Seventeen substitutions aside, here is the text.

An antibody Fv against acyl carrier protein

The target was a bacterial acyl carrier protein, a small, acidic protein that carries growing acyl chains between enzymes. The site was a mostly helical surface where acidic side chains lay beside hydrophobic patches.

Target sequence: MSEDIGVADRVVALLTQRLGILPEMVKPTAELAEDLGVDSVDAVEFTLGLEREFNVALPDQVIADVRTVQDVIDLVRERTRALSEAGRG

Starting Fv: VH: QVQLVQSGAEVKETGESLNISCKVSGNSSTDKYFSWVRQMPGNGLEWMGRINPDNSKTNYRPSFQGHVTISADKSTSTAYLQWRSLKASDTAMYYCARLTRIEPEGRFPDYLLLIWGQGTMVTVSS VL: EIVMTQSPLTLPVTPGAPASISCRSSQSLHFVLFGDLLDWYLQKPGQSPQLLIYLVSNRASGVPDRFSGSGSGTDFTLKISRVEAEDVGVYYCMQRLRGYDFGQGTRLEIK

Folding the sequences together gives this model.
């Protein structure tokens, strides 16, 4: 139930602290590739970081449509919410 | 065009420190990372780690974490591999490689170990 | 760490004959944004490694079309349609999904 709290901040932290992206560039509408310069090395590191940080699985089908920072936040919220619902029932 | 020139061969004793270098000649705006790769005598290739010189972010293979330090100087386009205390098992050829961008068919640029230095032979005697 | 297993480890080939090298990973190398993150390198005698094939099947610049790659998931193959003397060396597959891991190498020899 509190799994949505701090998701945005923690996603931003992964981009700024682990990938070294300047905080002022990390806006919800920023595109990972074109605006933030995320490349193949970054994408793999970022995916691993998300899975570890949020204790979720991000299979290929789930991340195929991700383009922006907000898309990542929405994806993580959806996956953490799904885990919480499965645990209840 | 773009070449990686590594420092010369080294003969050292266990416990000594060492810093070897890899300098880019003819830098390209599409190159981004340096990696170091070890090749022990008669053996295959082993990736040690990489650095992004723009932000100094490093990633190490866990077996090398704490044993070596990878660094770079962006102003001189030079990467370094450093040991504080060499072991006999550090005897090997050490390659630097630069990750070069290729134009992607997808949404993200891809970086490959395309450009390799000539290697630096390090021999450590006990 | 992803274990990369190549076979054969030594491959003697008659000049002009085809060659095939297998590479198997301990886990799937698939990543939706790039496909399978598997590259092939060649280290000729006395030389630094050089990129041969990237993302399973794409030849690097200057690599002859007699070299081809295929496979998916955990099973990958490098083929040389007609081996030439200049192809002698050690061939490595490498995964780049989680760090970088090379296979143990396949030494191609002319017999």
């Amino acid at each position: 139930m509190s799994e949505d709290i701090g998701v945005a901040d923690r996603v931003v932290a992964l981009l700024t602290q682990r990938l070294g992206i300047l905080p002022e560039m990390v806006k919800p509408t920023a595109e990972l590739a074109e605006d933030l310069g995320v490349d193949s090395v970054d994408a793999v590191e970022f995916t691993l970081g998300l899975e570890r940080e949020f204790n979720v699985a991000l299979p290929d089908q789930v991340i195929a449509d991700v383009r922006t920072v907000q898309d990542v936040i929405d994806l993580v919220r959806e996956r953490t919410r799904a885990l919480s619902e499965a645990g209840r029932g | 065009q773009v070449q990686l020139v590594q420092s010369g061969a080294e003969v050292k004793e266990t416990g000594e420190s060492l810093n070897i270098s890899c300098k880019v000649s003819g830098n390209s705006s599409t190159d981004k990372y340096f990696s170091w790769v070890r090749q022990m005598p008669g053996n295959g290739l082993e990736w040690m780690g990489r650095i992004n010189p723009d932000n100094s972010k490093t990633n190490y293979r866990p077996s090398f974490q704490g044993h070596v330090t990878i660094s770079a100087d962006k102003s001189t386009s030079t990467a370094y591999l450093q040991w504080r205390s060499l072991k006999a098992s550090d005897t090997a050829m050490y390659y630097c490689a630069r990750l070069t961008r290729i134009e992607p068919e997808g949404r993200f640029p891809d970086y490959l170990l395309l450009i390799w230095g000539q290697g630096t032979m390090v021999t450590v005697s006990s | 760490e992803i274990v990369m297993t190549q076979s054969p480890l030594t491959l003697p080939v008659t000049p002009g004959a085809p060659a095939s090298i297998s590479c198997r990973s301990s886990q799937s190398l698939h990543f939706v944004l790039f496909g399978d993150l598997l590259d092939w390198y060649l280290q000729k005698p006395g030389q630094s490694p050089q990129l041969l094939i990237y993302l399973v099947s794409n030849r690097a610049s200057g690599v002859p079309d007699r070299f081809s790659g295929s496979g998916s998931g955990t099973d990958f193959t490098l083929k040389i349609s007609r081996v030439e003397a200049e192809d002698v060396g050690v061939y490595y597959c490498m995964q780049r999904l989680r760090g970088y891991d090379f296979g143990q190498g396949t030494r191609l020899e002319i017999k």

Numbering ran sequentially along each chain. Binder residues are marked VH or VL, and all others are the target's. At the start, VH faced D39, S40, D42 and E45, while VL covered V44, L48 and I63. Every structure and outcome here was computed, and none was measured.

1. We began with VH P109M. This CDR-H3 proline rested against D39 and made a backbone hydrogen bond with S40. When the substitution was modeled, the complex was about as stable as before, so the baseline stayed. Methionine only grazed A33, V38 and D39, and VH D110 lost its packing against S40, apparently at little cost.

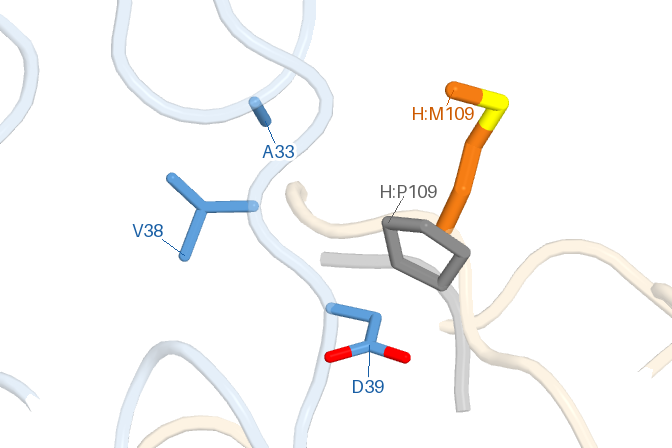
VH P109M near A33, V38 and D39, with the old side chain gray, the new one orange and target residues blue. Only one of the repeated predictions is pictured each time, with dashes for its possible hydrogen bonds; the text goes by what most predictions agree on, which may be fewer bonds.

2. Next came VH K57D, in CDR-H2, where lysine lay against R18 and L19. With aspartate there, predicted affinity fell sharply. The variant could not be placed reliably, but a negative charge so near the acidic site was a plausible cause.

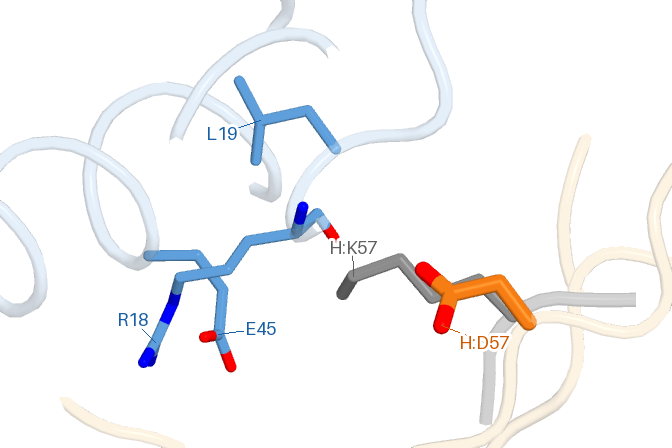
VH K57D laid onto the earlier pose, near R18, L19 and E45.

3. VH R107D replaced a CDR-H3 arginine that hydrogen-bonded to the backbone of A64 and V66 and pressed against the similarly charged R67. The variant's predicted hold was essentially unchanged, and the baseline stayed. Aspartate just brushed R67, so relief from repulsion may have offset the lost bonds.

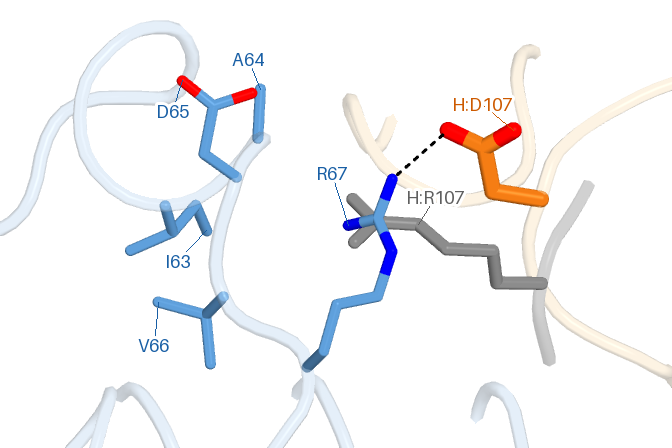
VH R107D beside A64, V66 and R67.

4. VH I102V shortened a CDR-H3 residue with no lasting target contact. In terms of predicted binding, it was an improvement and became the baseline. Valine made no steady contact either, although VH K32 gained a hydrogen bond to the G37 backbone. Any benefit was probably indirect.

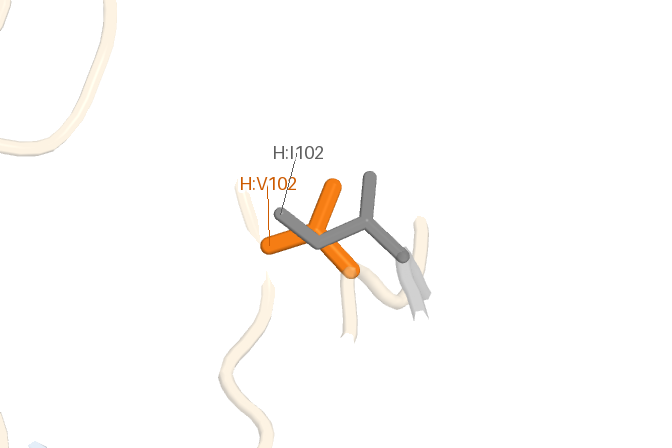
VH I102V, with the old binder laid onto the new pose and no target residue close enough to draw.

5. This round tried VH K57R. The lysine now touched R18 and L19, hydrogen-bonded to the R18 backbone and formed a salt bridge with E45. When arginine was modeled, the complex was destabilized. It kept L19 but paired with D42 instead, and the VH K32 bond to G37 disappeared. In this setting, the new bridge seemingly did not repay the losses.

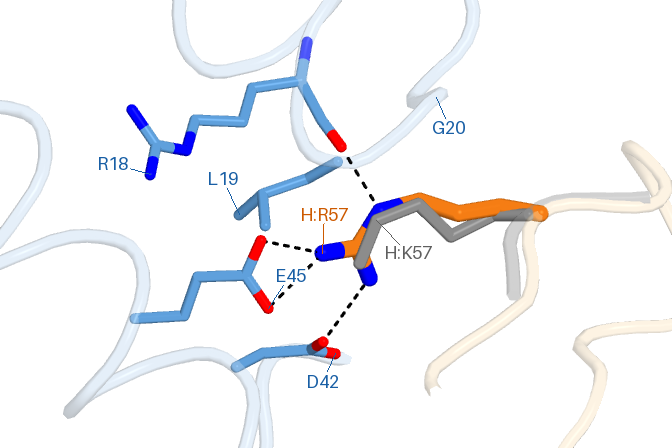
VH K57R among R18, L19, D42 and E45.

6. VH D110K and VL V32E came together. The aspartate hydrogen-bonded to S40 but sat near the negative D39, and the valine lay against D60, I63 and A64. With both in place, predicted affinity rose, giving a new baseline. The pose shifted: VH K110 rested on S40, VL E32 made a backbone hydrogen bond to D60, and VH K57 reached I21. Removing repulsion near D39 may have helped, but neither substitution was tested alone.

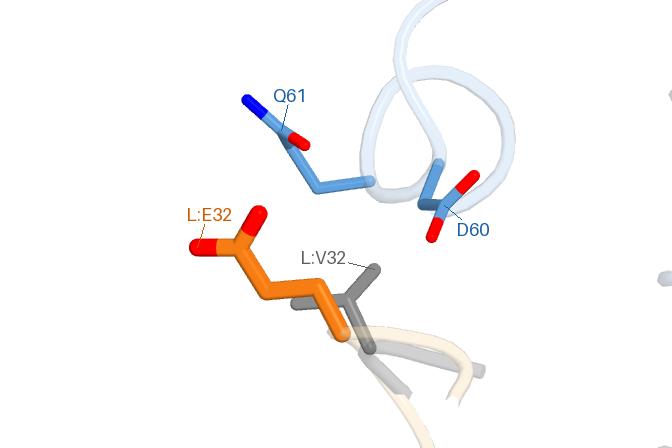
VL V32E near D60 and Q61, with the old binder laid onto the new pose.

7. Then came VH R107S. The arginine now touched A33 and bonded to the A64 and V66 backbone, without crowding R67. The variant's predicted hold was much weaker. Serine scarcely reached A33, and the pose moved. Unlike in round 3, there was presumably no repulsion to relieve in exchange for those bonds.

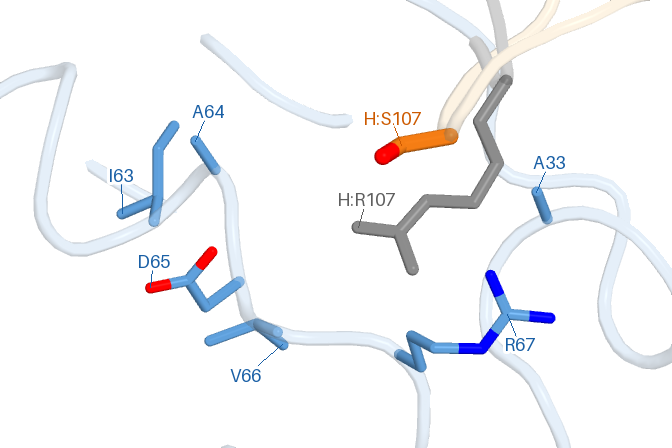
VH R107S near A33, A64 and V66.

8. VL L97R changed a CDR-L3 leucine that sat against V44. For predicted binding, this was a large step backward. Arginine kept V44 and added a salt bridge with D60, but VH F108 lost I63 and VL F34 lost A43. The new charge pair probably came at the expense of hydrophobic packing.

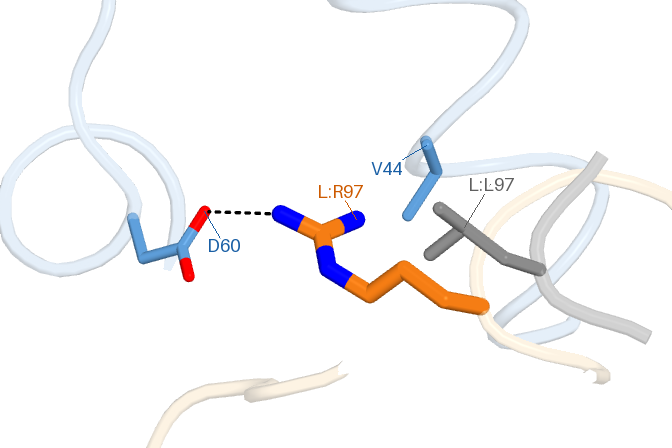
VL L97R beside V44 and D60.

9. Next door, VL R98Y replaced an arginine that lay near R18, touched L48 and formed a salt bridge with E45. When it was modeled, the complex was strongly destabilized. Tyrosine covered V44 and L48, but the bridge was gone, as was the VH F108 contact with I63. Extra packing seemed a poor substitute for pairing with E45.

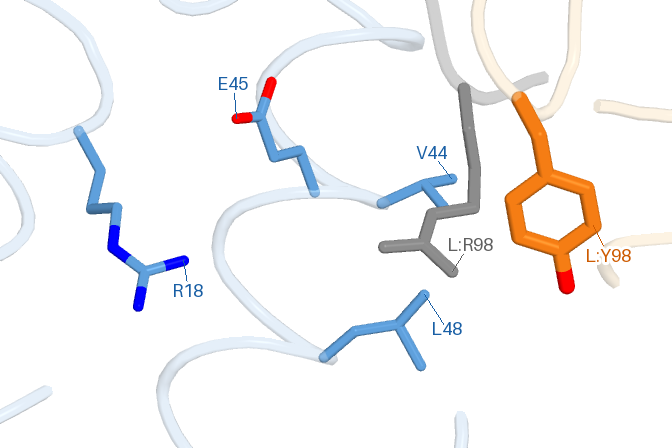
VL R98Y among R18, V44, E45 and L48.

10. VH R107W returned to the arginine contacting A33 and the A64 and V66 backbone. With tryptophan there, predicted affinity dropped steeply. The ring settled against I63 and A64 without those hydrogen bonds, and VH F108 lost I63. Bulk apparently could not replace arginine's hydrogen-bond donors.

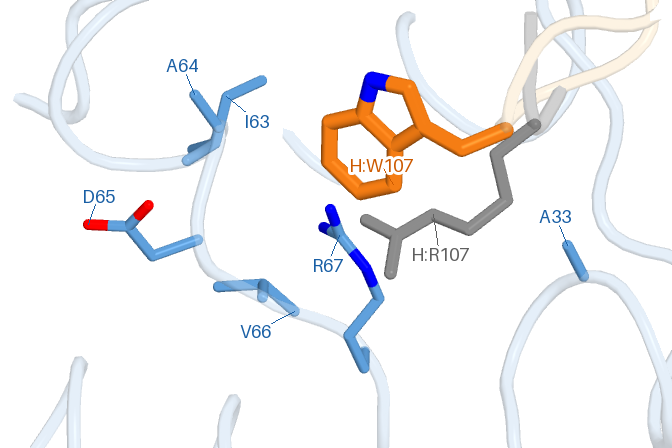
VH R107W near A33, I63, A64 and V66.

11. VL R98K kept the positive charge of the arginine that paired with E45 and touched L48. The variant's predicted hold was weaker, though it suffered less than with tyrosine. Lysine lay against V44 and L48 but made no bridge to E45, suggesting that arginine's reach and geometry mattered as well as its charge.

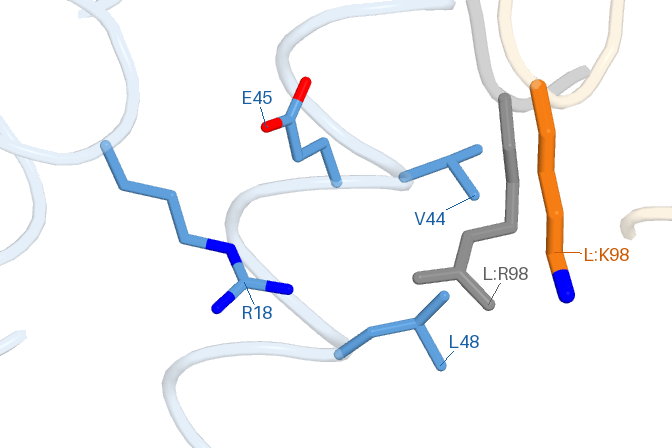
VL R98K among R18, V44, E45 and L48.

12. This round combined VH K57N with the reversion VH K110D. The first lysine touched I21 and paired with D42, and the second rested on S40. In predicted binding, the pair fell far behind the baseline. VH N57 bonded to the L19 backbone but lacked the salt bridge, and VH D110 bonded to S40 but again faced D39. The pose shifted, and VH R107 lost its backbone bonds. Losing two positive charges probably hurt, though the blame could not be divided.

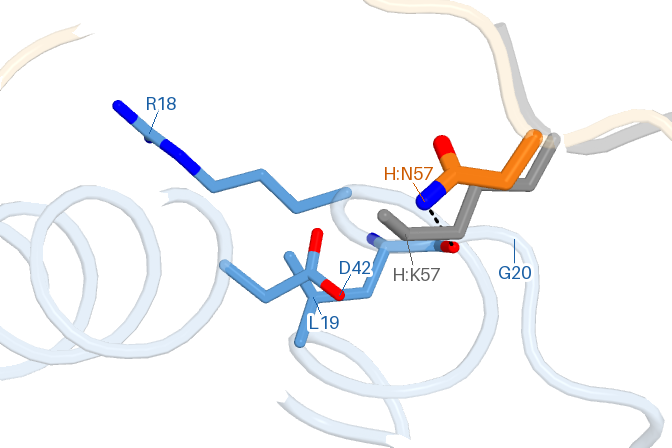
VH K57N near L19, G20 and D42, with the old binder laid onto the new pose.

13. VH R50D reversed the charge of a CDR-H2 arginine that formed salt bridges with D39 and D42. When it was modeled, the complex was greatly destabilized, and no reliable pose emerged. An aspartate facing two others would be expected to turn attraction into repulsion.

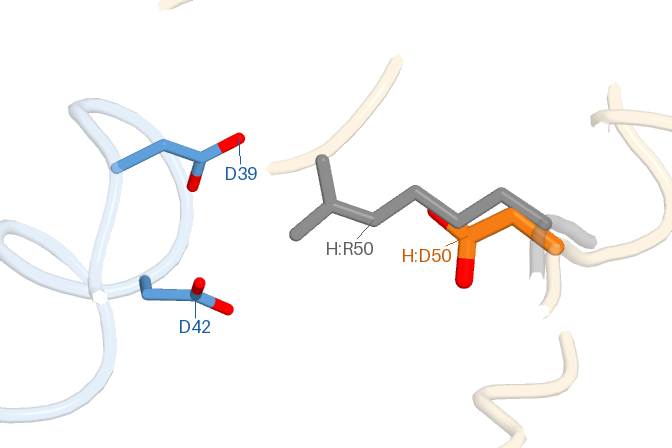
VH R50D laid onto the earlier pose, beside D39 and D42.

14. VH K57R came up again, now with the lysine touching I21 and paired with D42. With arginine in place, predicted affinity rose, and this became the baseline. It kept both contacts, added G20 and hydrogen-bonded to the L19 backbone. The contrast with round 5 suggested that the shifted pose let arginine add contacts without giving up the existing bridge.

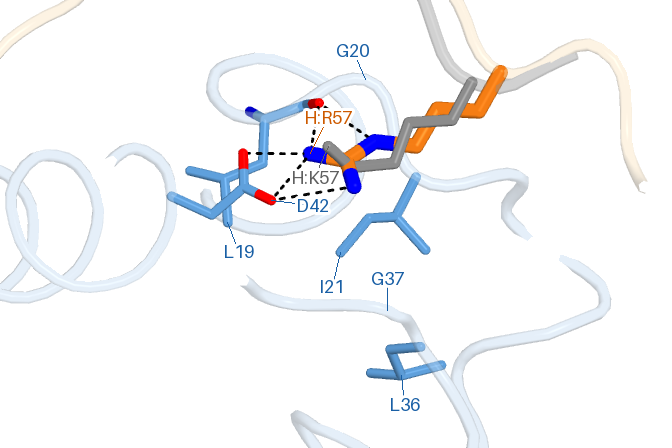
VH K57R among L19, G20, I21 and D42.

15. VH R107P was paired with VL F31L. The arginine bonded to the A64 and V66 backbone, and the CDR-L1 phenylalanine covered V44, D60 and I63. The variant's predicted hold was far weaker. Proline, which cannot donate hydrogen bonds, only skimmed A33 and A64, and leucine kept just D60. Either loss could have contributed.

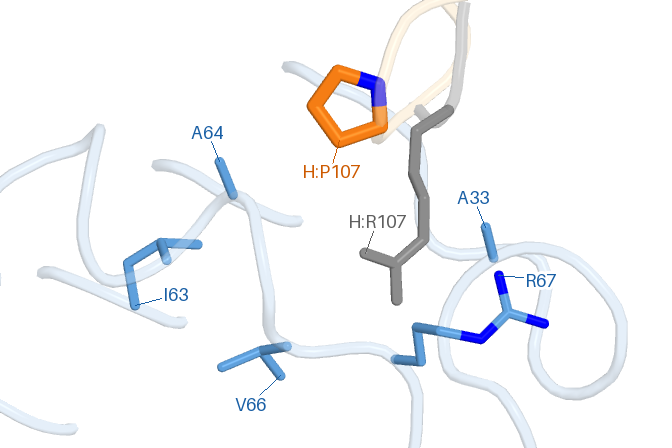
VH R107P near A33, A64 and V66.

16. VH T30N, at a position with no steady target contact, was combined with VL F31L, again removing the ring on V44, D60 and I63. For predicted binding, this was a step backward. Asparagine made no lasting contact, and leucine again touched only D60. Lost hydrophobic coverage was the likelier cause, although VL F31L was never tested alone.

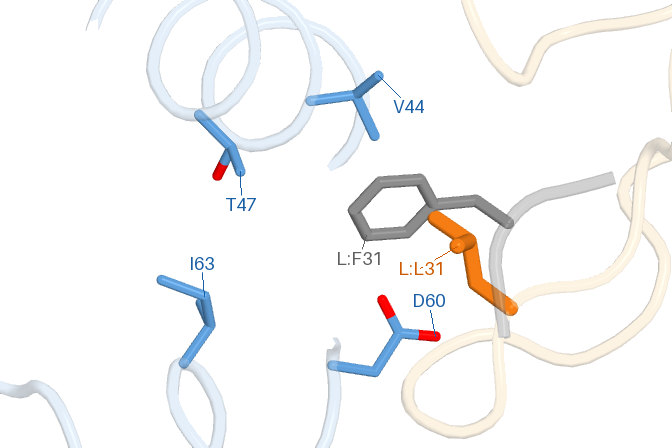
VL F31L near V44, T47, D60 and I63.

17. VL F34Y and VL L97F changed a phenylalanine lying on S40, A43 and V44 and a leucine lying on V44. When they were modeled, the complex was markedly destabilized. Tyrosine held no steady contact, and the new phenylalanine hardly met V44 or D60. The larger side chains may have fitted this patch poorly, but their effects were not separated.

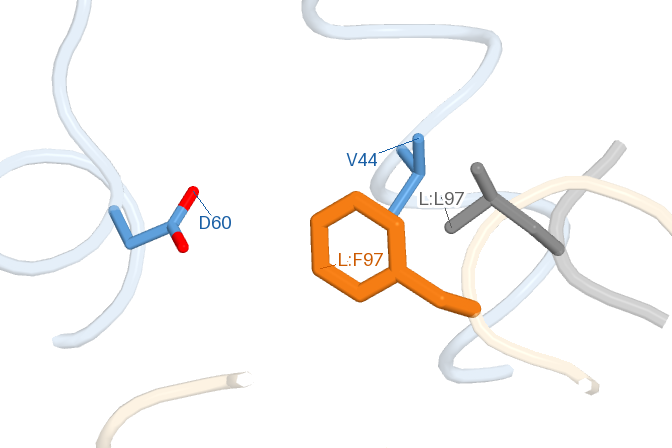
VL L97F beside V44 and D60.

The best design came from round 14. It carried VH K57R, VH I102V, VH D110K and VL V32E, and was predicted to bind far better than the start, with a confidently modeled interface.

Final Fv: VH: QVQLVQSGAEVKETGESLNISCKVSGNSSTDKYFSWVRQMPGNGLEWMGRINPDNSRTNYRPSFQGHVTISADKSTSTAYLQWRSLKASDTAMYYCARLTRVEPEGRFPKYLLLIWGQGTMVTVSS VL: EIVMTQSPLTLPVTPGAPASISCRSSQSLHFELFGDLLDWYLQKPGQSPQLLIYLVSNRASGVPDRFSGSGSGTDFTLKISRVEAEDVGVYYCMQRLRGYDFGQGTRLEIK

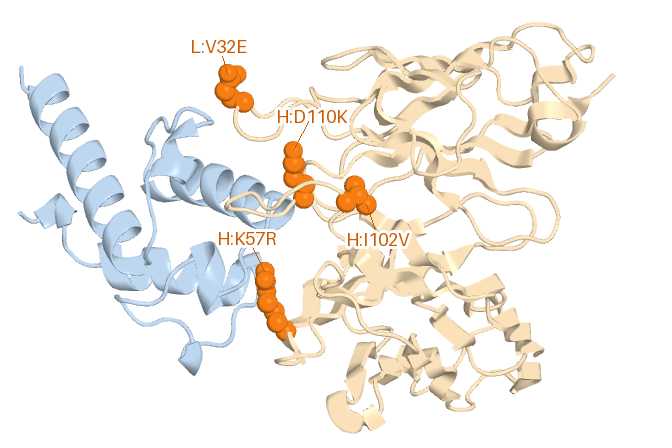
The final complex, with the target pale blue, the binder pale orange and side chains that differ from the start as orange spheres.

So what did this target want? The predictions favored positive side chains facing its acidic residues: VH R50 for D39 and D42, VH R57 for D42 in the final pose, and VL R98 for E45, where lysine fell short. They also favored VH R107 for bonding to the A64 and V66 backbone once it was clear of R67. VH K110 and VL E32 were supported only as a pair.

On the hydrophobic patch around A43, V44 and I63, the predictions favored keeping VL F31, VL F34 and VL L97. VH F108 also packed there, though it was never varied. The things to avoid were acidic residues at VH 50 and VH 57, resized side chains around V44, and new salt bridges that cost existing packing.